A leucine in a loop just past the end of a helix lies at the centre of this binding site, flanked by alanines and prolines and close to a helix bearing both charged and nonpolar side chains. The target is a COQ9 C-terminal domain-containing protein from Rhodospirillales, possibly just one domain of it, and the binder is a 112-residue nanobody. Every structure here is predicted, and each verdict on binding is computed from those structures rather than measured.

Target sequence: MSLNDLRAQILAATLPELAFEGVTDKALVRGALDAGLAPEAAERAFPGGVAEMIRFWSQTSDQTMMEGIEALAPKPQRLSDRIAAAVRLRLEADADHREAVRRTASYLALPWNTTLALQCLWATVDAIWYAVGDSATDFSWYTKRATLAAAYGATLLCWLDDESENSEATWAFLERRIGEASDLTTLRSRLSARFTRPGHWRRPRTQF

Starting nanobody: EVQLVESGGGLVQAGGSLRLSCVASGITVRSRQLAWYRQPPGNERDWVATIYLTLTLYADSVKGRFTVSRDNAKNTLYLQMNSLEPEDTATYYCWDKNNNIWGQGTLVTVSS

This is the structural model for those sequences.
Amino acid sequence: MSLNDLRAQILAATLPELAFEGVTDKALVRGALDAGLAPEAAERAFPGGVAEMIRFWSQTSDQTMMEGIEALAPKPQRLSDRIAAAVRLRLEADADHREAVRRTASYLALPWNTTLALQCLWATVDAIWYAVGDSATDFSWYTKRATLAAAYGATLLCWLDDESENSEATWAFLERRIGEASDLTTLRSRLSARFTRPGHWRRPRTQF
Amino acid sequence: EVQLVESGGGLVQAGGSLRLSCVASGITVRSRQLAWYRQPPGNERDWVATIYLTLTLYADSVKGRFTVSRDNAKNTLYLQMNSLEPEDTATYYCWDKNNNIWGQGTLVTVSS
């Protein structure tokens, strides 16, 4: 059994335990036991404890989202629609474990977990930009990532409390957030083009 | 063997509504990428809507008027079509992306 197979097996068994034990190293050990493994397997898979498991979980969900976007046929032509689909697929990757996500969000909100929270958020945002293609290499790289991080974080919180059918309220909220970010990027590009008129190109730059 | 069977087509006046059904056999609809396409008379088959997990996508021409959904218990994909216009007249097909299987189609005619 590969290390990744061991990690995936323990992760899958630990996610239900987070609802009862909270986000703790105890929950991680209990997950290993529930998977039919020795408690030492938890240390072997995740020497950094539950925090390392959360990082692995976030990376796994990022990958599930990337695979889902690649599989779409047809793919949305507008960048904003591709970003919306990626965010939806990213949240849906964890839909069977919504309470575990809620417990993890609370855990990551604690001040001493800020570094882990920002690392996971940044990695997810980076995975989204990579998954949606060409505009991920735009020179407005930091602004786009910060804007998407804010939209993703707000959408996640909306999703956790959403009682609407098929999370429709969440997806409407997401479309508004993406629309606002696109409008600001378009305005900035038009203002820049107006004041720095290079002779051979003046077309608006692509937003999200 | 994978089969998709559409139903619910018919004649409706502009502004009206119809609900199309696509019953699947040989697959489960729960985790599949499924789509609705339509072929207007004398034209090529156009994409209408896709459902994948809870993700729904719509062609611009039908956004806000059409809703794709599924019922996992009945293994059925639906297309709710509201505010129908004569240009929505077409044969509607459901499609399973994973197996590249099409249904037989159901004709929708929208009269003015």

Numbering runs sequentially along each chain and follows no antibody scheme. The central leucine is target L72, touched at the start by binder Q33 in CDR1 and by L55 and L57 in CDR2. Binder K97 in CDR3 meets target A71 and A73, while framework residues D60 and K63 form salt bridges with target R78 and D81. Each design is compared with the incumbent, the best design so far.

## Design 1: position 52

Changing Y to W at position 52, in CDR2, gives a poorer predicted binder. The tyrosine lies against target G68 and L89, and the larger indole keeps both while reaching A71 and L72. The added contact does not explain the loss, but it shows that covering more surface is no guarantee of improvement.

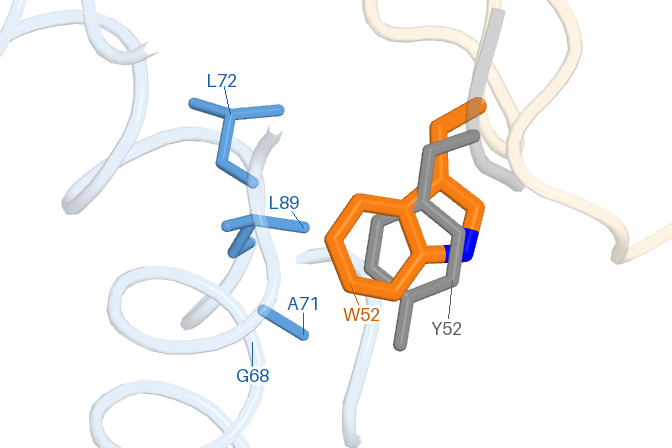
Y to W at position 52 beside target G68, A71, L72 and L89, with the old side chain gray, the new one orange and target residues blue. These views use one predicted model apiece and draw its polar contacts as dashes; the text follows the consensus of the predictions, so the two can differ.

## Design 2: position 54

With T to V at position 54, also in CDR2, the nanobody is a far poorer predicted binder. The threonine hydrogen-bonds to target E92, and its backbone bonds to R88. Valine has a similar shape but no hydroxyl, and the model finds no reliable placement for this design. The E92 bond may therefore matter in this setting.

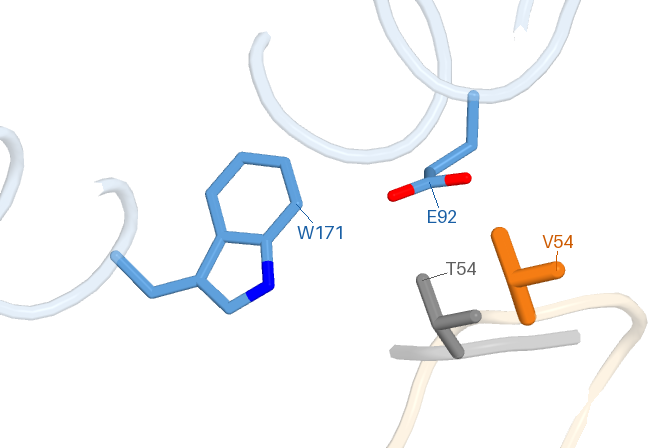
T to V at position 54, with target E92 and W171.

## Design 3: position 53

The substitution L to K at position 53 makes a better predicted binder, which becomes the incumbent. The CDR2 leucine only grazes target L89 and E92, and the lysine only grazes E92. A positive charge near that glutamate is plausibly favorable, although no salt bridge appears.

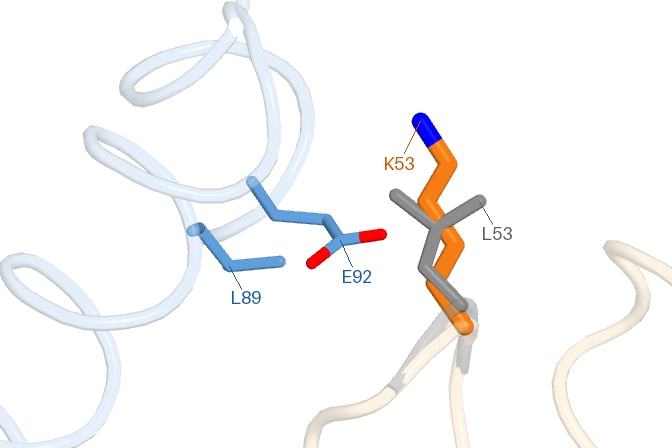
L to K at position 53, near target L89 and E92.

## Design 4: positions 31, 52, 54 and 56

This design combines S to T at position 31, Y to W at position 52, T to V at position 54 and T to E at position 56. It is a better predicted binder, and all four substitutions are carried forward.

Binder W52 rests on target G68, A71 and L72, giving up the tyrosine's contact with L89. V54 loses the hydrogen bond to E92 but keeps the backbone bond to R88 and packs against R88, E92 and W171, whose aliphatic stems and aromatic ring can suit a small nonpolar group. Position 31 in CDR1 makes no lasting contact, and position 56 in CDR2 only brushes R88, before and after.

No single substitution can take the credit. W52 and V54 each did harm alone, so their value evidently depends on their neighbors, which now include K53.

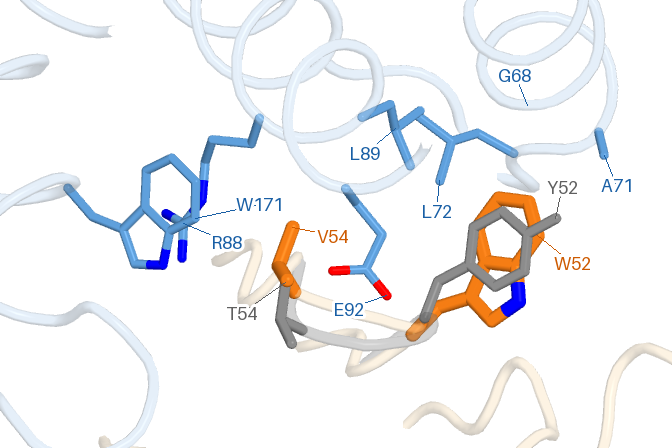
T to V at position 54 and Y to W at position 52, with target G68, A71, L72, R88, L89, E92 and W171.

## Design 5: position 28

After T to S at position 28, the design is an equally good predicted binder, near enough, and the incumbent stays. Neither CDR1 residue holds a contact with the target, so removing a methyl group probably has little to disturb.

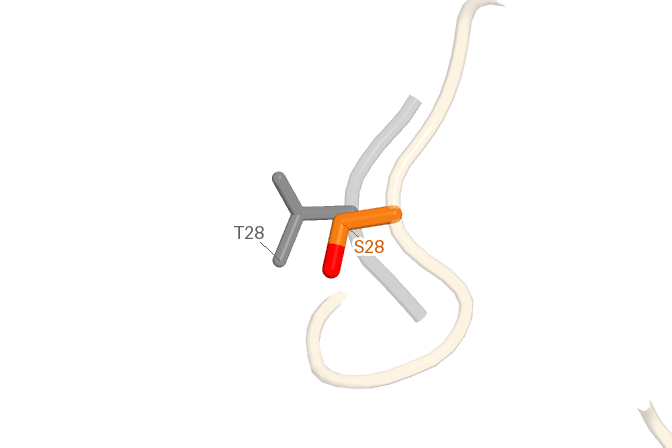
T to S at position 28, with no target residue near enough to draw.

## Design 6: positions 54 and 97

A far poorer predicted binder results from V to L at position 54 together with K to M at position 97. No dependable arrangement of the complex emerges. Leucine may be too long for the space valine fills by target R88, E92 and W171. Methionine, meanwhile, lacks the amino group with which lysine can bond to the backbone of target A71. Either could be responsible.

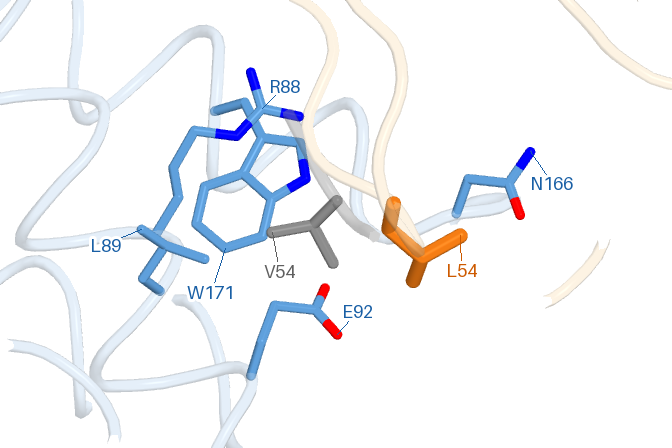
V to L at position 54, among target R88, L89, E92, N166 and W171.

## Design 7: position 50

Substituting T to I at position 50, in CDR2, yields a much poorer predicted binder. The threonine scarcely reaches target A73 and P74, whereas isoleucine presses on L72 and P74. These contacts look chemically reasonable and leave the result unexplained, though the extra bulk may crowd the target loop.

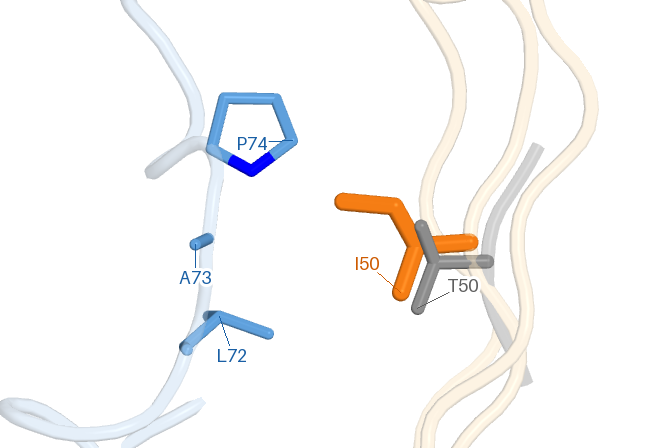
T to I at position 50, facing target L72, A73 and P74.

## Design 8: position 32

R to N at position 32 produces a better predicted binder and a new incumbent. Neither side chain at this CDR1 position stays in touch with the target, and the only change at the interface is that binder W52 leaves target A71. The contacts do not account for the gain, which may be an indirect effect of charge or loop shape.

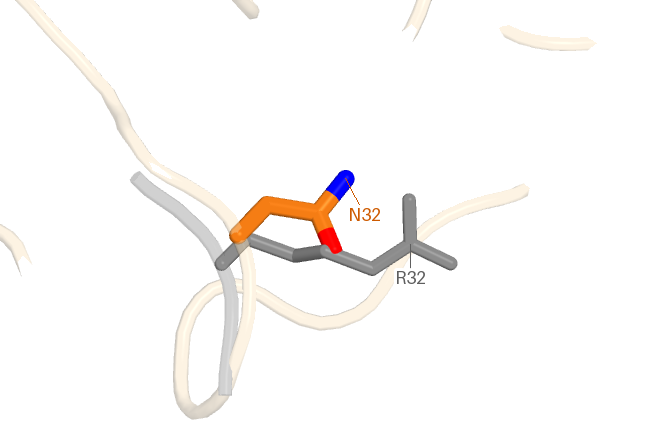
R to N at position 32, with no target residue close enough to show.

## Design 9: positions 53 and 54

Pairing K to L at position 53 with V to L at position 54 makes a far poorer predicted binder. The incumbent's K53 now lies against target L89 and its V54 against R88, E92 and W171, but the variant cannot be placed with confidence. Both designs with L54 fare badly, which hints at limited room. This one also undoes the helpful lysine, so the cause remains uncertain.

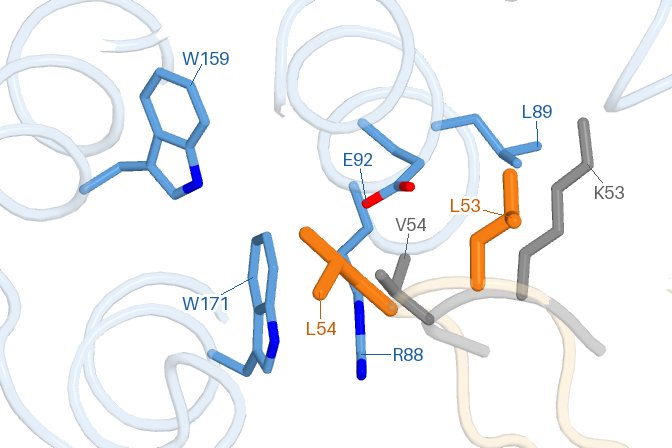
V to L at position 54 and K to L at position 53, with target R88, L89, E92, W159 and W171.

## Design 10: position 55

The design with L to I at position 55 is a poorer predicted binder. Leucine spans target L72 in the loop and A85, R88 and L89 in the helix. Isoleucine keeps the helix contacts but loses L72. The two are similarly hydrophobic, so the position of the branch probably makes the difference.

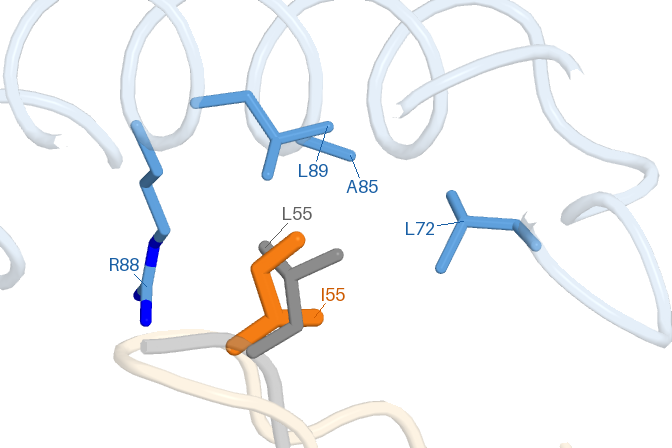
L to I at position 55, beside target L72, A85, R88 and L89.

## Design 11: position 57

Changing L to R at position 57 leaves a much poorer predicted binder. Leucine covers target L72 and P76. Arginine keeps P76 and hydrogen-bonds to the backbone of P74, but lets go of L72. Binder W52 also gains contact with target A71, and K53 with E92. None of this compensates, suggesting that the patch prefers a nonpolar partner.

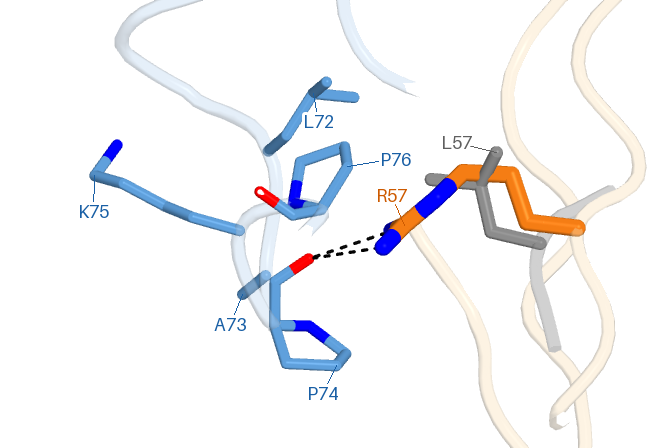
L to R at position 57, along target L72, A73, P74, K75 and P76.

## Design 12: position 33

With Q to L at position 33, the result is a far poorer predicted binder. Glutamine hydrogen-bonds to the backbone of target A71 and A73 while lying against L72. Leucine preserves the packing alone, so the lost bonds are the likely cause.

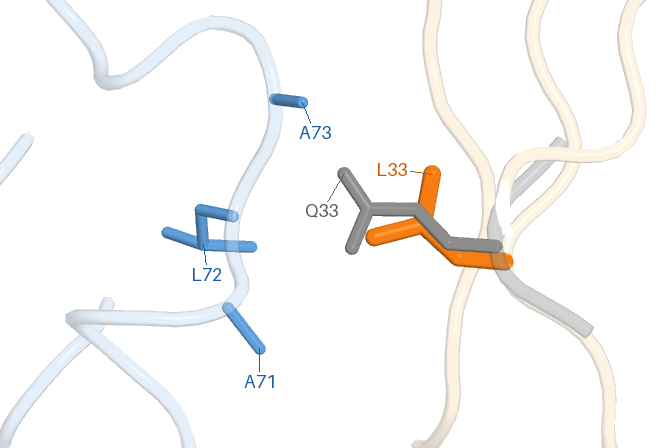
Q to L at position 33, with target A71, L72 and A73.

## Design 13: position 33

Q to N at position 33 gives a far poorer predicted binder too. Asparagine retains the amide but is one carbon shorter. It only skims target A71, losing both the backbone bonds and the L72 contact, while binder W52 regains A71. The position appears to need reach as well as polarity.

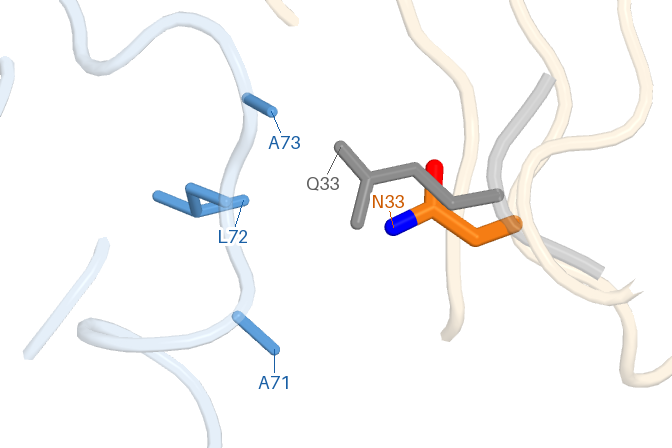
Q to N at position 33, with target A71, L72 and A73.

## Design 14: positions 28, 52, 54 and 98

Here the substitutions are T to D at position 28, W to Y at position 52, V to S at position 54 and N to Q at position 98. The design is a poorer predicted binder.

Y52 touches target L89 in place of G68 and L72. S54 keeps the backbone bond to R88 but loses valine's packing on R88, E92 and W171. Positions 28 and 98 stay clear of the target, and binder K97 gains contact with A71. Thinner CDR2 packing is a plausible cause, though no substitution is isolated.

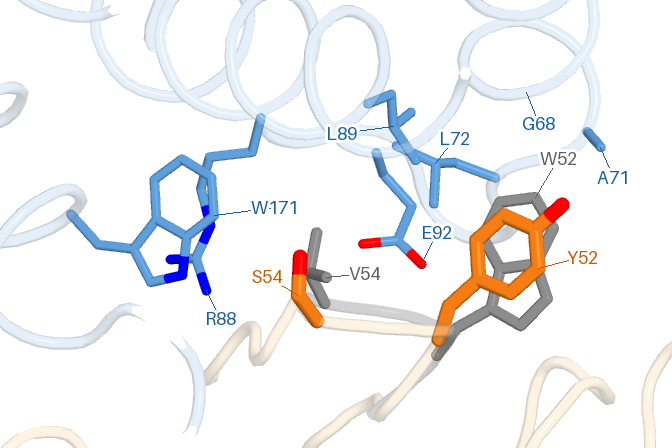
V to S at position 54 and W to Y at position 52, with target G68, A71, L72, R88, L89, E92 and W171.

## Design 15: positions 53 and 95

K to R at position 53 with W to E at position 95 makes a better predicted binder, and both enter the incumbent. Where lysine lay on target L89, arginine packs against E92 and forms a salt bridge with it. In CDR3, E95 gives up tryptophan's contact with target A73, and K97 loses its bond to the A71 backbone. The salt bridge is an attractive explanation, but the two substitutions are not tested apart.

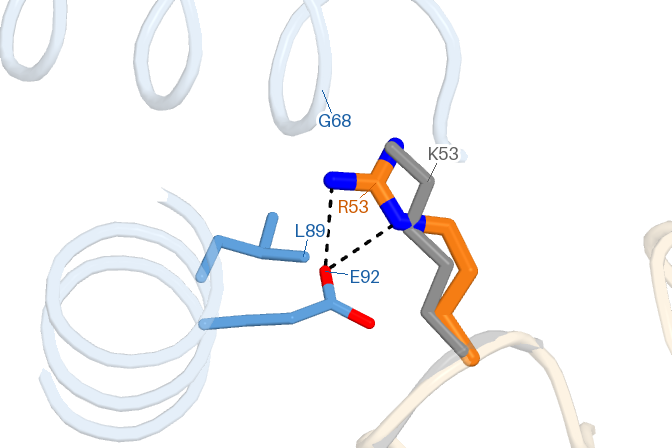
K to R at position 53, near target G68, L89 and E92.

## Design 16: positions 52 and 53

Combining W to Y at position 52 with R to K at position 53 gives a far poorer predicted binder. Tyrosine keeps target G68 and L72 but misses A71, which the incumbent's tryptophan reaches. Lysine returns to L89, and the E92 salt bridge disappears. Elsewhere, binder K97 bonds to the A73 backbone and D60 stops packing on target R78. The result fits a role for R53, W52 or both.

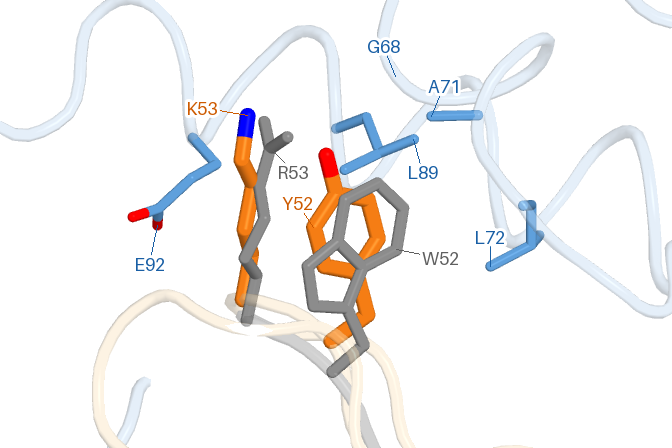
W to Y at position 52 and R to K at position 53, with target G68, A71, L72, L89 and E92.

## What the target asks of a binder

Design 15 is the best overall, a far better predicted binder than the start, with a confidently modelled interface. It carries T31, N32, W52, R53, V54, E56 and E95.

Final nanobody: EVQLVESGGGLVQAGGSLRLSCVASGITVRTNQLAWYRQPPGNERDWVATIWRVLELYADSVKGRFTVSRDNAKNTLYLQMNSLEPEDTATYYCEDKNNNIWGQGTLVTVSS

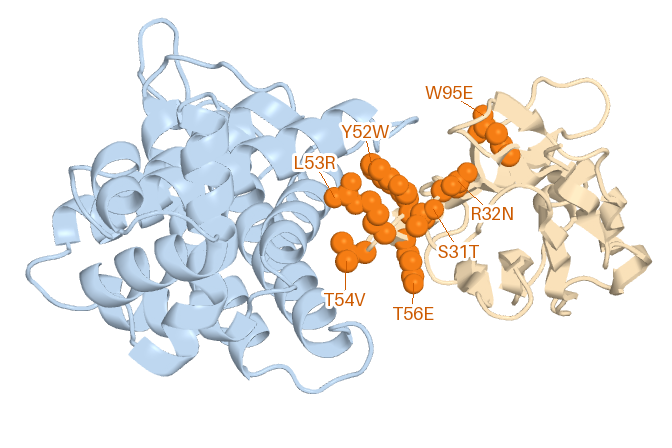
The whole final complex, with the target pale blue, the binder pale orange and side chains that differ from the start as orange spheres.

The predictions favor glutamine at binder position 33, long and polar enough to bond to the backbone of target A71 and A73, and leucines at 55 and 57 to cover target L72. Positions 52 to 54 are best chosen together: tryptophan over target G68, A71 and L72, a positive residue near E92 (arginine in the best design), and a compact valine against R88 and W171. Binder W47 on target P74, K97 on A73, and the salt bridges of D60 and K63 complete the interface, though none is tested alone.

The predictions disfavor a shorter or nonpolar residue at 33, and isoleucine at 55 or arginine at 57, both of which lose target L72. They also weigh against isoleucine at 50 and, less certainly, leucine at 54.